The binder covered a mostly helical surface of ribonuclease VapC from Chloroflexota, where nonpolar and aromatic side chains lay among charged ones. It was a nanobody of 121 residues, numbered here sequentially along the chain, as is the target. All structures and outcomes were computed: effects on binding were predicted from modelled interfaces, and none was measured.

Target sequence, possibly one domain of the protein: MKICLLRGKTQKLKRRPELNHYVLDSYAVLALLGNEPGASRVEKLMLQAQSGKIKLWMSLINLGEVAYIIERRWGVEKLRAMLAYLEATALLLAEVNKDQVLAAAHIKATYTVGYADAFAIALAKQHTAVLVTGDPEYRQLEHQIDIEWLAE

Starting nanobody: QVQLQESGGGLVQAGGSLRLSCAASGRTDGITIMGWFRQAPGTEREFVAAIMYNSGIAYYADSVKGRFTISIDKAKNTVYLQMNSLKPEDTAVYYCAAFQFTKGGELHLYWGQGTQVTVSS

Computed backbone of the complex, before any changes:
């Protein structure tokens, strides 16, 4: 393999301790909360984020999706307790500004994905992050962003 | 159904320590998170600490970080809250909570009866 011969030119591959960025979508958070397949991987990411080894993001739009699913199915009291839990974790809840809205809109216009999914994708692009999900709808974007697929 | 039984509350002077226990019994399979909430008179119940049942990863409210430690003994289905450097503002009824997802995909939230913690100045 000739890759090591190329790394030394003007683009040095540095093995410095830099933070990798990950984005959780609604699928990943719901898998964690429900102890579904893939939950253990999300737990590991949460531990790494808590120790400062990574940055772990979620868009407020995707949090809103988790929120209405929980409230519709199980009521506001369970939602309130679950939100208090999530807010205490190392999960970074990304605010939504106009630039993020327009980036998500462009993605929605280009790909057949849900609107909330478009925000997860926009956030992943913003941070050059790995999107963590098990939702097959994201397969359209495998060449556009890095995706880590959770076990089904 | 899951039953939660708290113990360990009481009266303590500021700067002191208490250890709360919460034993879970009944059909405990599917519990994913256990933790503690507290409620002072005239306020809403607020989050204190939680632990992921399987991994033991712990999370804390900012107001208690560095002073409180949550832990779990899975063999006894019991969570503990070690409360150090207690302050009068920690005075509340402390409730154990358990989140359980059943195989049918239903979320259950169980509460204990609460145990009073009173911190005098």
């Amino acid at each position: 393999m000739k890759i090591c011969l190329l790394r030394g030119k003007t683009q040095k591959l540095k093995r410095r301790p830099e933070l990798n960025h990950y984005v959780l979508d609604s699928y990943a958070v719901l898998a964690l909360l429900g102890n579904e397949p893939g939950a253990s991987r999300v737990e590991k990411l949460m531990l790494q984020a808590q120790s400062g080894k990574i940055k772990l993001w979620m868009s407020l739009i995707n949090l809103g999706e988790v929120a209405y699913i929980i409230e519709r199915r199980w009521g506001v009291e369970k939602l309130r307790a679950m939100l208090a839990y999530l807010e205490a974790t190392a999960l970074l809840l990304a605010e939504v500004n106009k630039d993020q809205v327009l980036a998500a809109a462009h993605i929605k216009a280009t790909y057949t994905v849900g609107y909330a999914d478009a925000f997860a994708i926009a956030l992943a692009k913003q941070h050059t992050a790995v999107l963590v999900t098990g939702d097959p709808e994201y397969r359209q974007l495998e060449h556009q962003i890095d995706i880590e697929w959770l076990a089904e | 159904q899951v039953q939660l039984q708290e113990s360990g509350g009481g009266l303590v002077q500021a700067g002191g320590s208490l250890r709360l226990s919460c034993a879970a019994s009944g059909r405990t399979d599917g519990i994913t998170i256990m933790g503690w909430f507290r409620q002072a008179p005239g306020t809403e119940r607020e989050f204190v600490a939680a632990i992921m049942y399987n991994s033991g990863i712990a999370y804390y409210a900012d107001s208690v970080k560095g002073r409180f430690t949550i832990s779990i003994d899975k063999a006894k289905n019991t969570v503990y809250l070690q409360m150090n450097s207690l302050k009068p503002e920690d005075t509340a009824v402390y409730y154990c909570a358990a989140f359980q997802f059943t195989k049918g995909g239903e979320l259950h939230l169980y509460w204990g009866q609460g145990t009073q913690v009173t911190v005098s100045s």

In the starting model, the nanobody's CDR2 loop lay against target residues E43, L47 and Q50 and reached Y85, A88 and T89. CDR3 covered L33, G34, W74, K78, A81 and M82. CDR1 touched N35 and Y85, while framework residues F37 and F47 rested on the target's A81, A84 and A88. Each design was made from the running best and compared with it, beginning with this sequence. All mutations were in the binder.

## Design 1: position 106

For binding to the target, E to T at position 106 was predicted to be detrimental. The CDR3 glutamate had formed a hydrogen bond with the target's W74, whereas threonine made no lasting contact. The shorter side chain probably could not reach the indole ring, and it also lacked the negative charge. The starting sequence remained the running best.

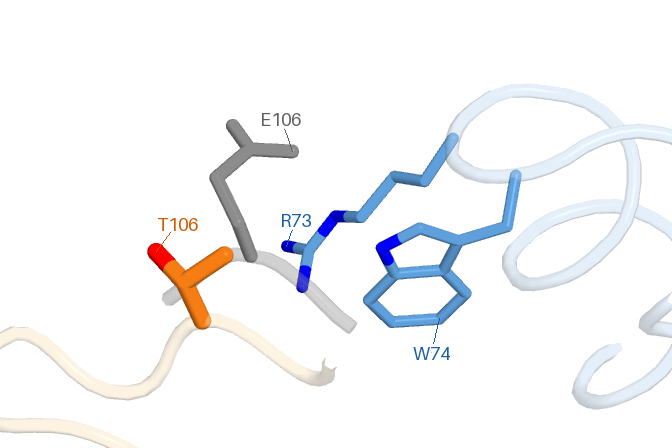
E to T at position 106 near R73 and W74, with the old side chain in gray, the new one in orange and target residues in blue. These views use one predicted model apiece and draw its polar contacts as dashes; some don't hold up in repeat predictions, and the text doesn't count them.

## Design 2: positions 52 and 107

With M to K at position 52 and L to W at position 107, the binder was expected to grip the target far worse. M52 in CDR2 had rested against the target's L32 and E43. L107 in CDR3 had nestled among W74, K78 and M82, with a backbone hydrogen bond to K78. The variant could not be placed reliably, so its contacts were unknown. Burying a lysine or crowding in a tryptophan could each be costly, and both mutations were discarded.

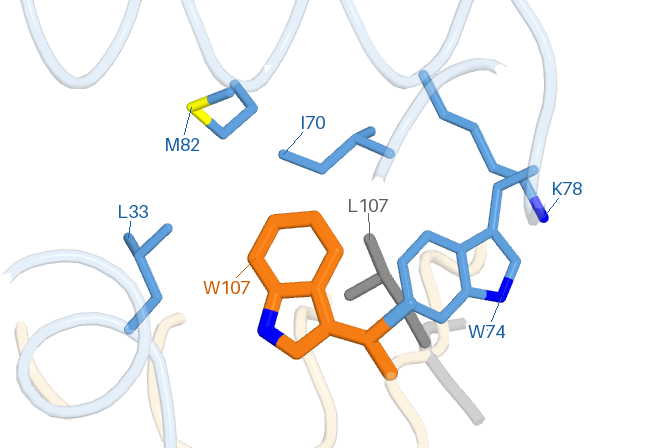
L to W at position 107, with target residues L33, W74, K78 and M82.

## Design 3: position 99

When the binder underwent F to Y at position 99, its complex was predicted to form about as readily. The tyrosine kept this CDR3 ring against the target's A81 and M82 and added a hydrogen bond to the backbone of A81. A hydroxyl must give up water to make such a bond, which may explain the lack of a net gain. The running best kept F99.

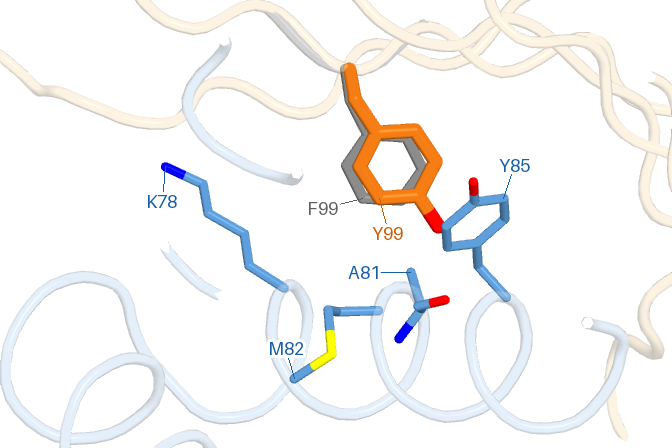
F to Y at position 99, with target residues K78, A81, M82 and Y85.

## Design 4: positions 55 and 105

For binding, S to K at position 55 together with G to V at position 105 was predicted to be strongly detrimental. S55 in CDR2 had hydrogen-bonded to the target's E43. Lysine lay against S40 and E43 but lost that bond, despite its complementary charge. In CDR3, valine only grazed R73 and W74, as glycine had, though it may have strained the loop. The two effects could not be separated, and neither mutation was kept.

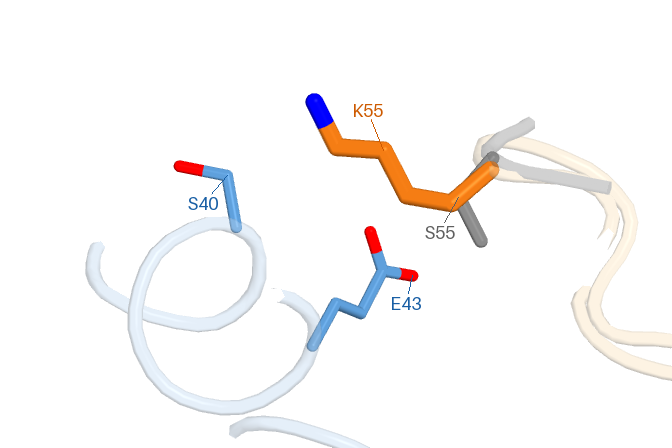
S to K at position 55, with target residues S40 and E43.

## Design 5: positions 59 and 101

With Y to F at position 59 and F to M at position 101, the binder was expected to grip the target better. In CDR2, F59 kept the tyrosine's contacts with the target's Y85, A88 and T89, but touched M46 instead of Q50. In CDR3, M101 stayed against G34 and W74 and let go of L33. The binder's M52 also gained contact with Y85. A ring without a hydroxyl plausibly suited the largely nonpolar patch, although this comparison could not divide the credit. Both mutations entered the running best.

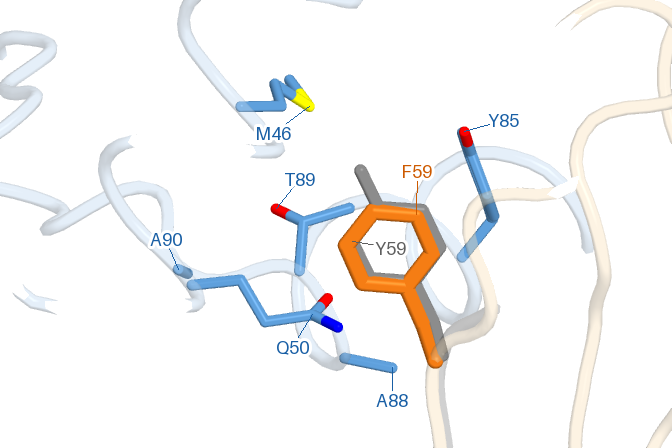
Y to F at position 59, with target residues M46, Q50, Y85, A88 and T89.

## Design 6: position 109

After L to P at position 109, the complex was predicted to form much less readily. In the running best, this CDR3 leucine lay along the target's E77 and K78. The variant gave no dependable binding geometry. Proline restricts the backbone and lacks an amide hydrogen, so it may have distorted the base of the loop. L109 was retained.

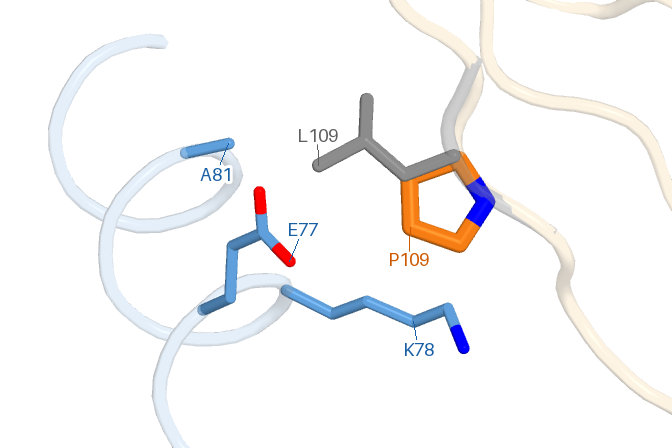
L to P at position 109, laid onto the earlier design's pose, with target residues E77, K78 and A81.

## Design 7: position 99

For binding, F to I at position 99 was predicted to be detrimental. Phenylalanine had covered the target's A81 and M82, while isoleucine reached only M82. Since tyrosine had been tolerated, the site seemed to need the reach of a flat ring as well as nonpolar character. F99 stayed.

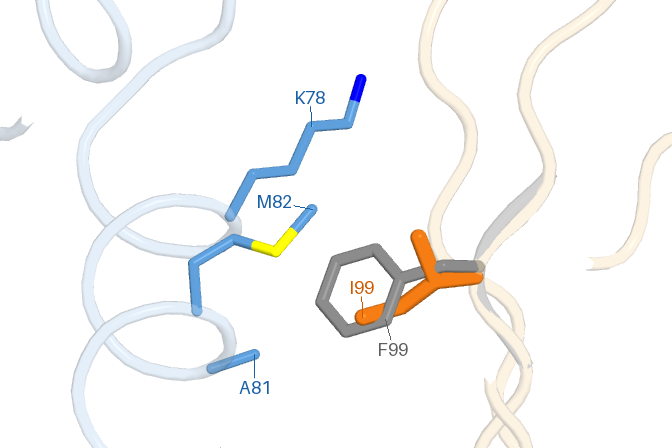
F to I at position 99, with target residues K78, A81 and M82.

## Design 8: positions 99 and 101

With F to A at position 99 and M to A at position 101, the modelled binder gripped the target far worse. A99 no longer held the target's A81 or M82, and A101 kept G34 but lost W74. Elsewhere, the binder's M52 lost side-by-side contact with Y85, as did L107 with K78 and L109 with E77. Trimming both side chains probably left gaps and loosened CDR3 as a whole. The running best was unchanged.

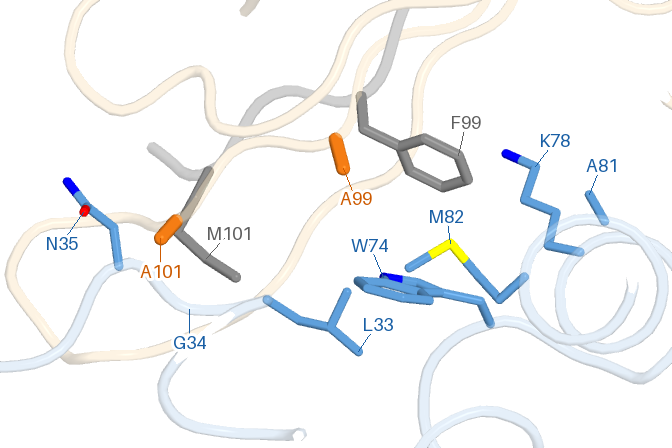
F to A at position 99 and M to A at position 101, with target residues G34, W74, A81 and M82.

## Design 9: positions 106 and 109

When the binder underwent E to R at position 106 and L to M at position 109, its complex was expected to form much less readily. Arginine only brushed the target's W74, as glutamate did in the running best. M109 kept K78 but exchanged E77 for A81. New hydrogen bonds joined the binder's T32 to the backbone of L33, and the L107 backbone to W74. However, packing was lost between M52 and Y85, M101 and W74, and L107 and K78. A positive charge near the target's R73 may have contributed, but it was not tested alone. Neither mutation was kept.

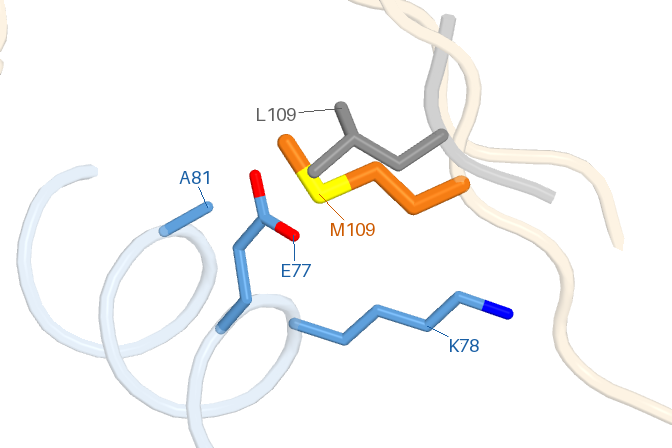
L to M at position 109, with target residues E77, K78 and A81.

## Design 10: positions 55 and 106

For binding, S to D at position 55 combined with E to K at position 106 was predicted to be highly detrimental. The serine had hydrogen-bonded to the target's E43, and the glutamate had lightly touched W74. No trustworthy arrangement emerged for the variant. Repulsion was a plausible cause at either site, with aspartate near E43 and lysine near R73. S55 and E106 were retained.

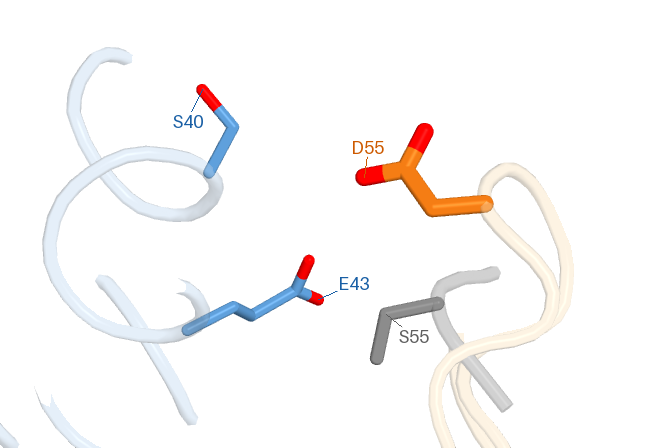
S to D at position 55, with target residues S40 and E43.

## Design 11: position 57

With I to Y at position 57, the binder was predicted to grip the target better. The CDR2 isoleucine had touched the target's E43 and L47. Tyrosine gave up E43 but spread across M46, L47, Q50 and T89, and hydrogen-bonded to the backbone of A90. Framework residues F37 and F47 now met Y85, and S55 settled against E43, although M52 left Y85. The ring apparently bridged neighbouring stretches of the target, with its hydroxyl finding a partner at the far end. Y57 joined F59 and M101 in the running best.

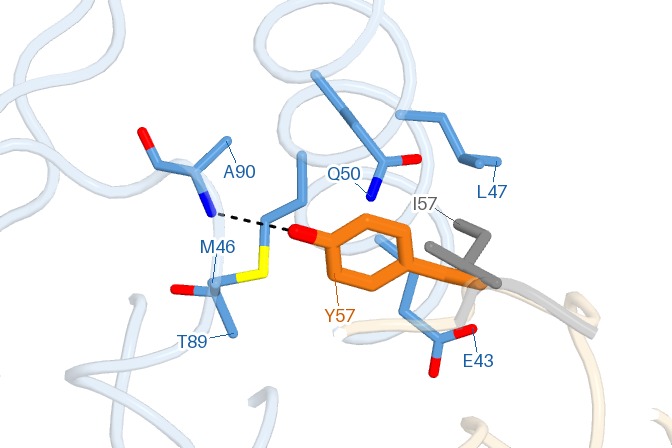
I to Y at position 57, with target residues E43, M46, L47, Q50, T89 and A90.

## Design 12: position 59

After F to L at position 59, the complex was expected to form less readily. Leucine touched the same target residues, Y85, A88 and T89, so the contacts alone did not explain the decline. The smaller side chain may have filled the space less completely. F59 stayed.

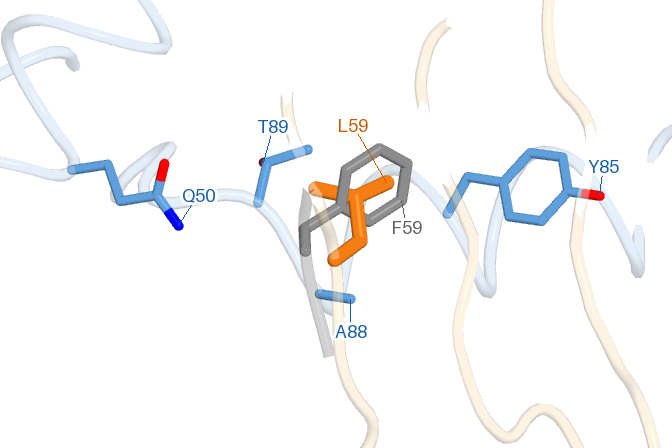
F to L at position 59, with target residues Q50, Y85, A88 and T89.

## Design 13: positions 57 and 99

For binding, Y to R at position 57 with F to V at position 99 was predicted to be strongly detrimental. Y57 had spanned the target's M46 to A90 patch, and F99 in the running best touched K78, A81, M82 and Y85. The variant's position on the target was too uncertain to interpret. Replacing one ring with a charged chain and the other with a short branch probably weakened both loops' hold. Both mutations were dropped.

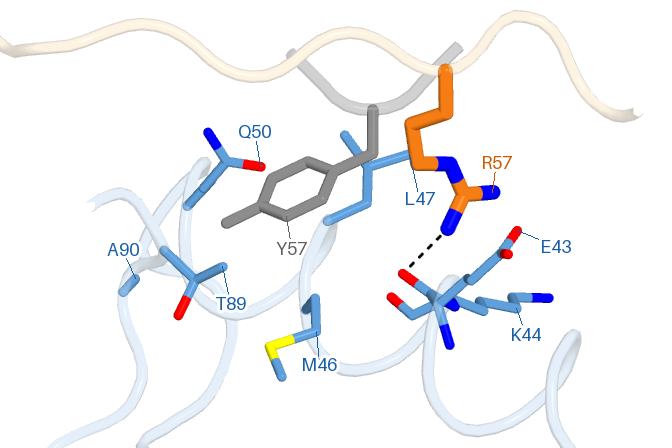
Y to R at position 57, with target residues M46, L47, Q50, T89 and A90.

## Design 14: positions 101 and 108

With M to I at position 101 and H to T at position 108, the modelled binder gripped the target about the same. Isoleucine kept the target's G34 but lost W74. Threonine, like histidine, only skimmed K78. Both CDR3 positions therefore seemed fairly tolerant, unless opposing effects had cancelled. The running best kept M101 and H108.

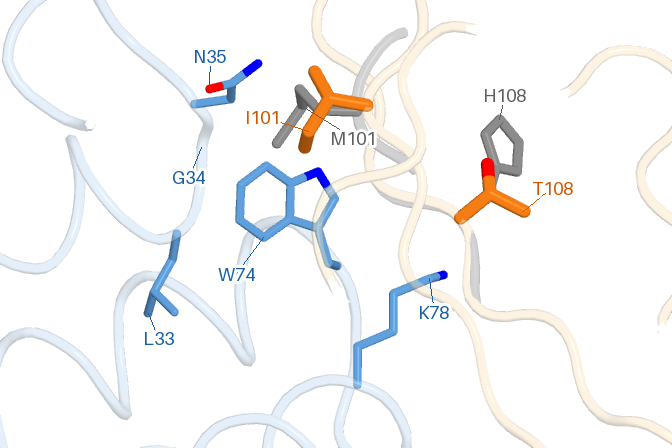
M to I at position 101 and H to T at position 108, with target residues G34, W74 and K78.

## Design 15: position 57

When the binder underwent Y to V at position 57, its complex was predicted to form less readily. Valine touched only the target's L47, giving up M46, Q50, T89 and the bond to A90. The binder's M52 gained M46 and Y85, but F37, F47 and F99 all lost Y85. This suggested that the tyrosine also helped seat distant side chains. Y57 was retained.

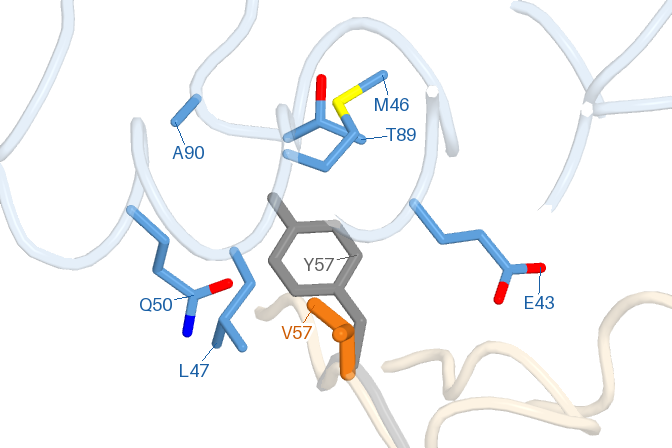
Y to V at position 57, with target residues M46, L47, Q50, T89 and A90.

## Design 16: position 59

For binding, F to Y at position 59 was predicted to be severely detrimental. The restored tyrosine still met the target's Y85, A88 and T89. However, the neighbouring Y57 lost T89 and its hydrogen bond to the A90 backbone, and F99 lost K78. The extra hydroxyl apparently interfered with Y57. This isolated the value of F59 when Y57 was present, without settling its share in design 5. F59 stayed.

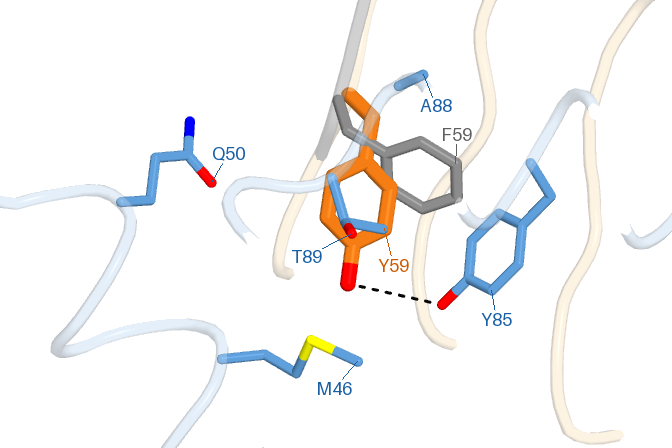
F to Y at position 59, with target residues M46, Q50, Y85, A88 and T89.

## Design 17: positions 57 and 99

With Y to A at position 57 and F to L at position 99, the binder was expected to grip the target far worse. A57 touched only the target's L47, and L99 made just glancing contact with M82. The binder's M52 exchanged L32 for M46, and L109 gained A81, but these shifts seemed unable to replace the missing rings. Neither mutation was kept.

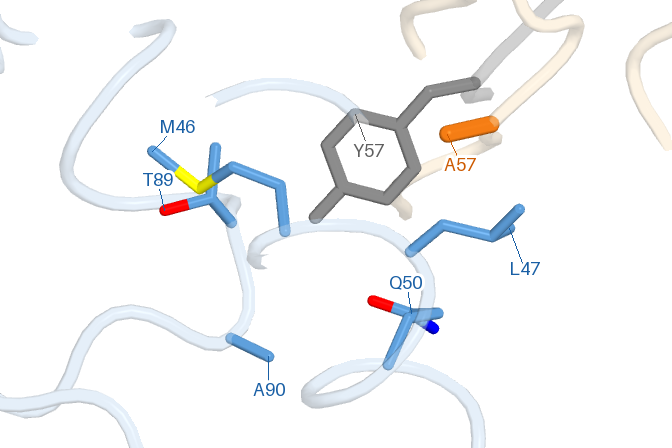
Y to A at position 57, with target residues M46, L47, Q50, T89 and A90.

## The final design and its target

The best design overall was design 11, carrying I to Y at position 57, Y to F at position 59 and F to M at position 101. It was predicted to bind far better than the starting nanobody, and its interface was modelled with confidence.

Final nanobody: QVQLQESGGGLVQAGGSLRLSCAASGRTDGITIMGWFRQAPGTEREFVAAIMYNSGYAFYADSVKGRFTISIDKAKNTVYLQMNSLKPEDTAVYYCAAFQMTKGGELHLYWGQGTQVTVSS

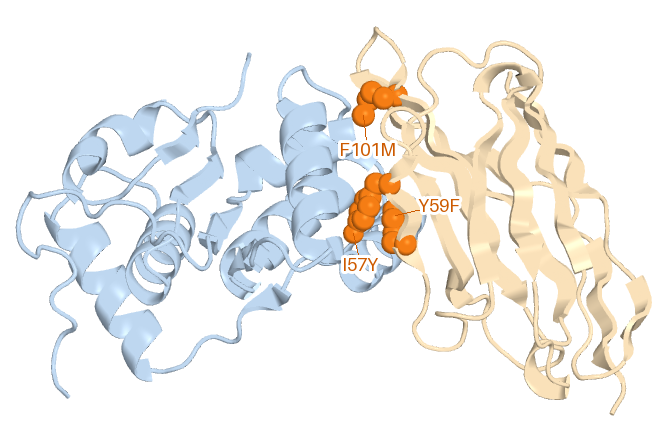
The whole final complex, with the target in pale blue, the binder in pale orange and the side chains that differ from the start as orange spheres.

The predictions favored aromatic rings at binder positions 57, 59 and 99. Position 57 suited tyrosine, which covered the target's M46, L47, Q50 and T89 and bonded to the A90 backbone. Position 59 suited phenylalanine against Y85, A88 and T89, with no hydroxyl to disturb Y57. Position 99 needed a ring over A81 and M82, with tyrosine about equal to phenylalanine when tested. The binder's I33, F37, F47 and A50 completed the nonpolar enclosure of the target's Y85, though they were never varied.

Around this core, the models favored keeping S55 bonded to the target's E43, and E106, which formed a salt bridge with R73 in the final complex. M52, L107 and L109 supplied nonpolar packing, while positions 101 and 108 appeared more permissive. The predictions argued against smaller aliphatic replacements for the three rings, tyrosine at 59 beside Y57, threonine at 106 and proline at 109. Charged residues at 52, 55 or 57, a positive charge at 106, valine at 105 and tryptophan at 107 were also disfavored, but only in paired mutations, so their individual costs remained uncertain.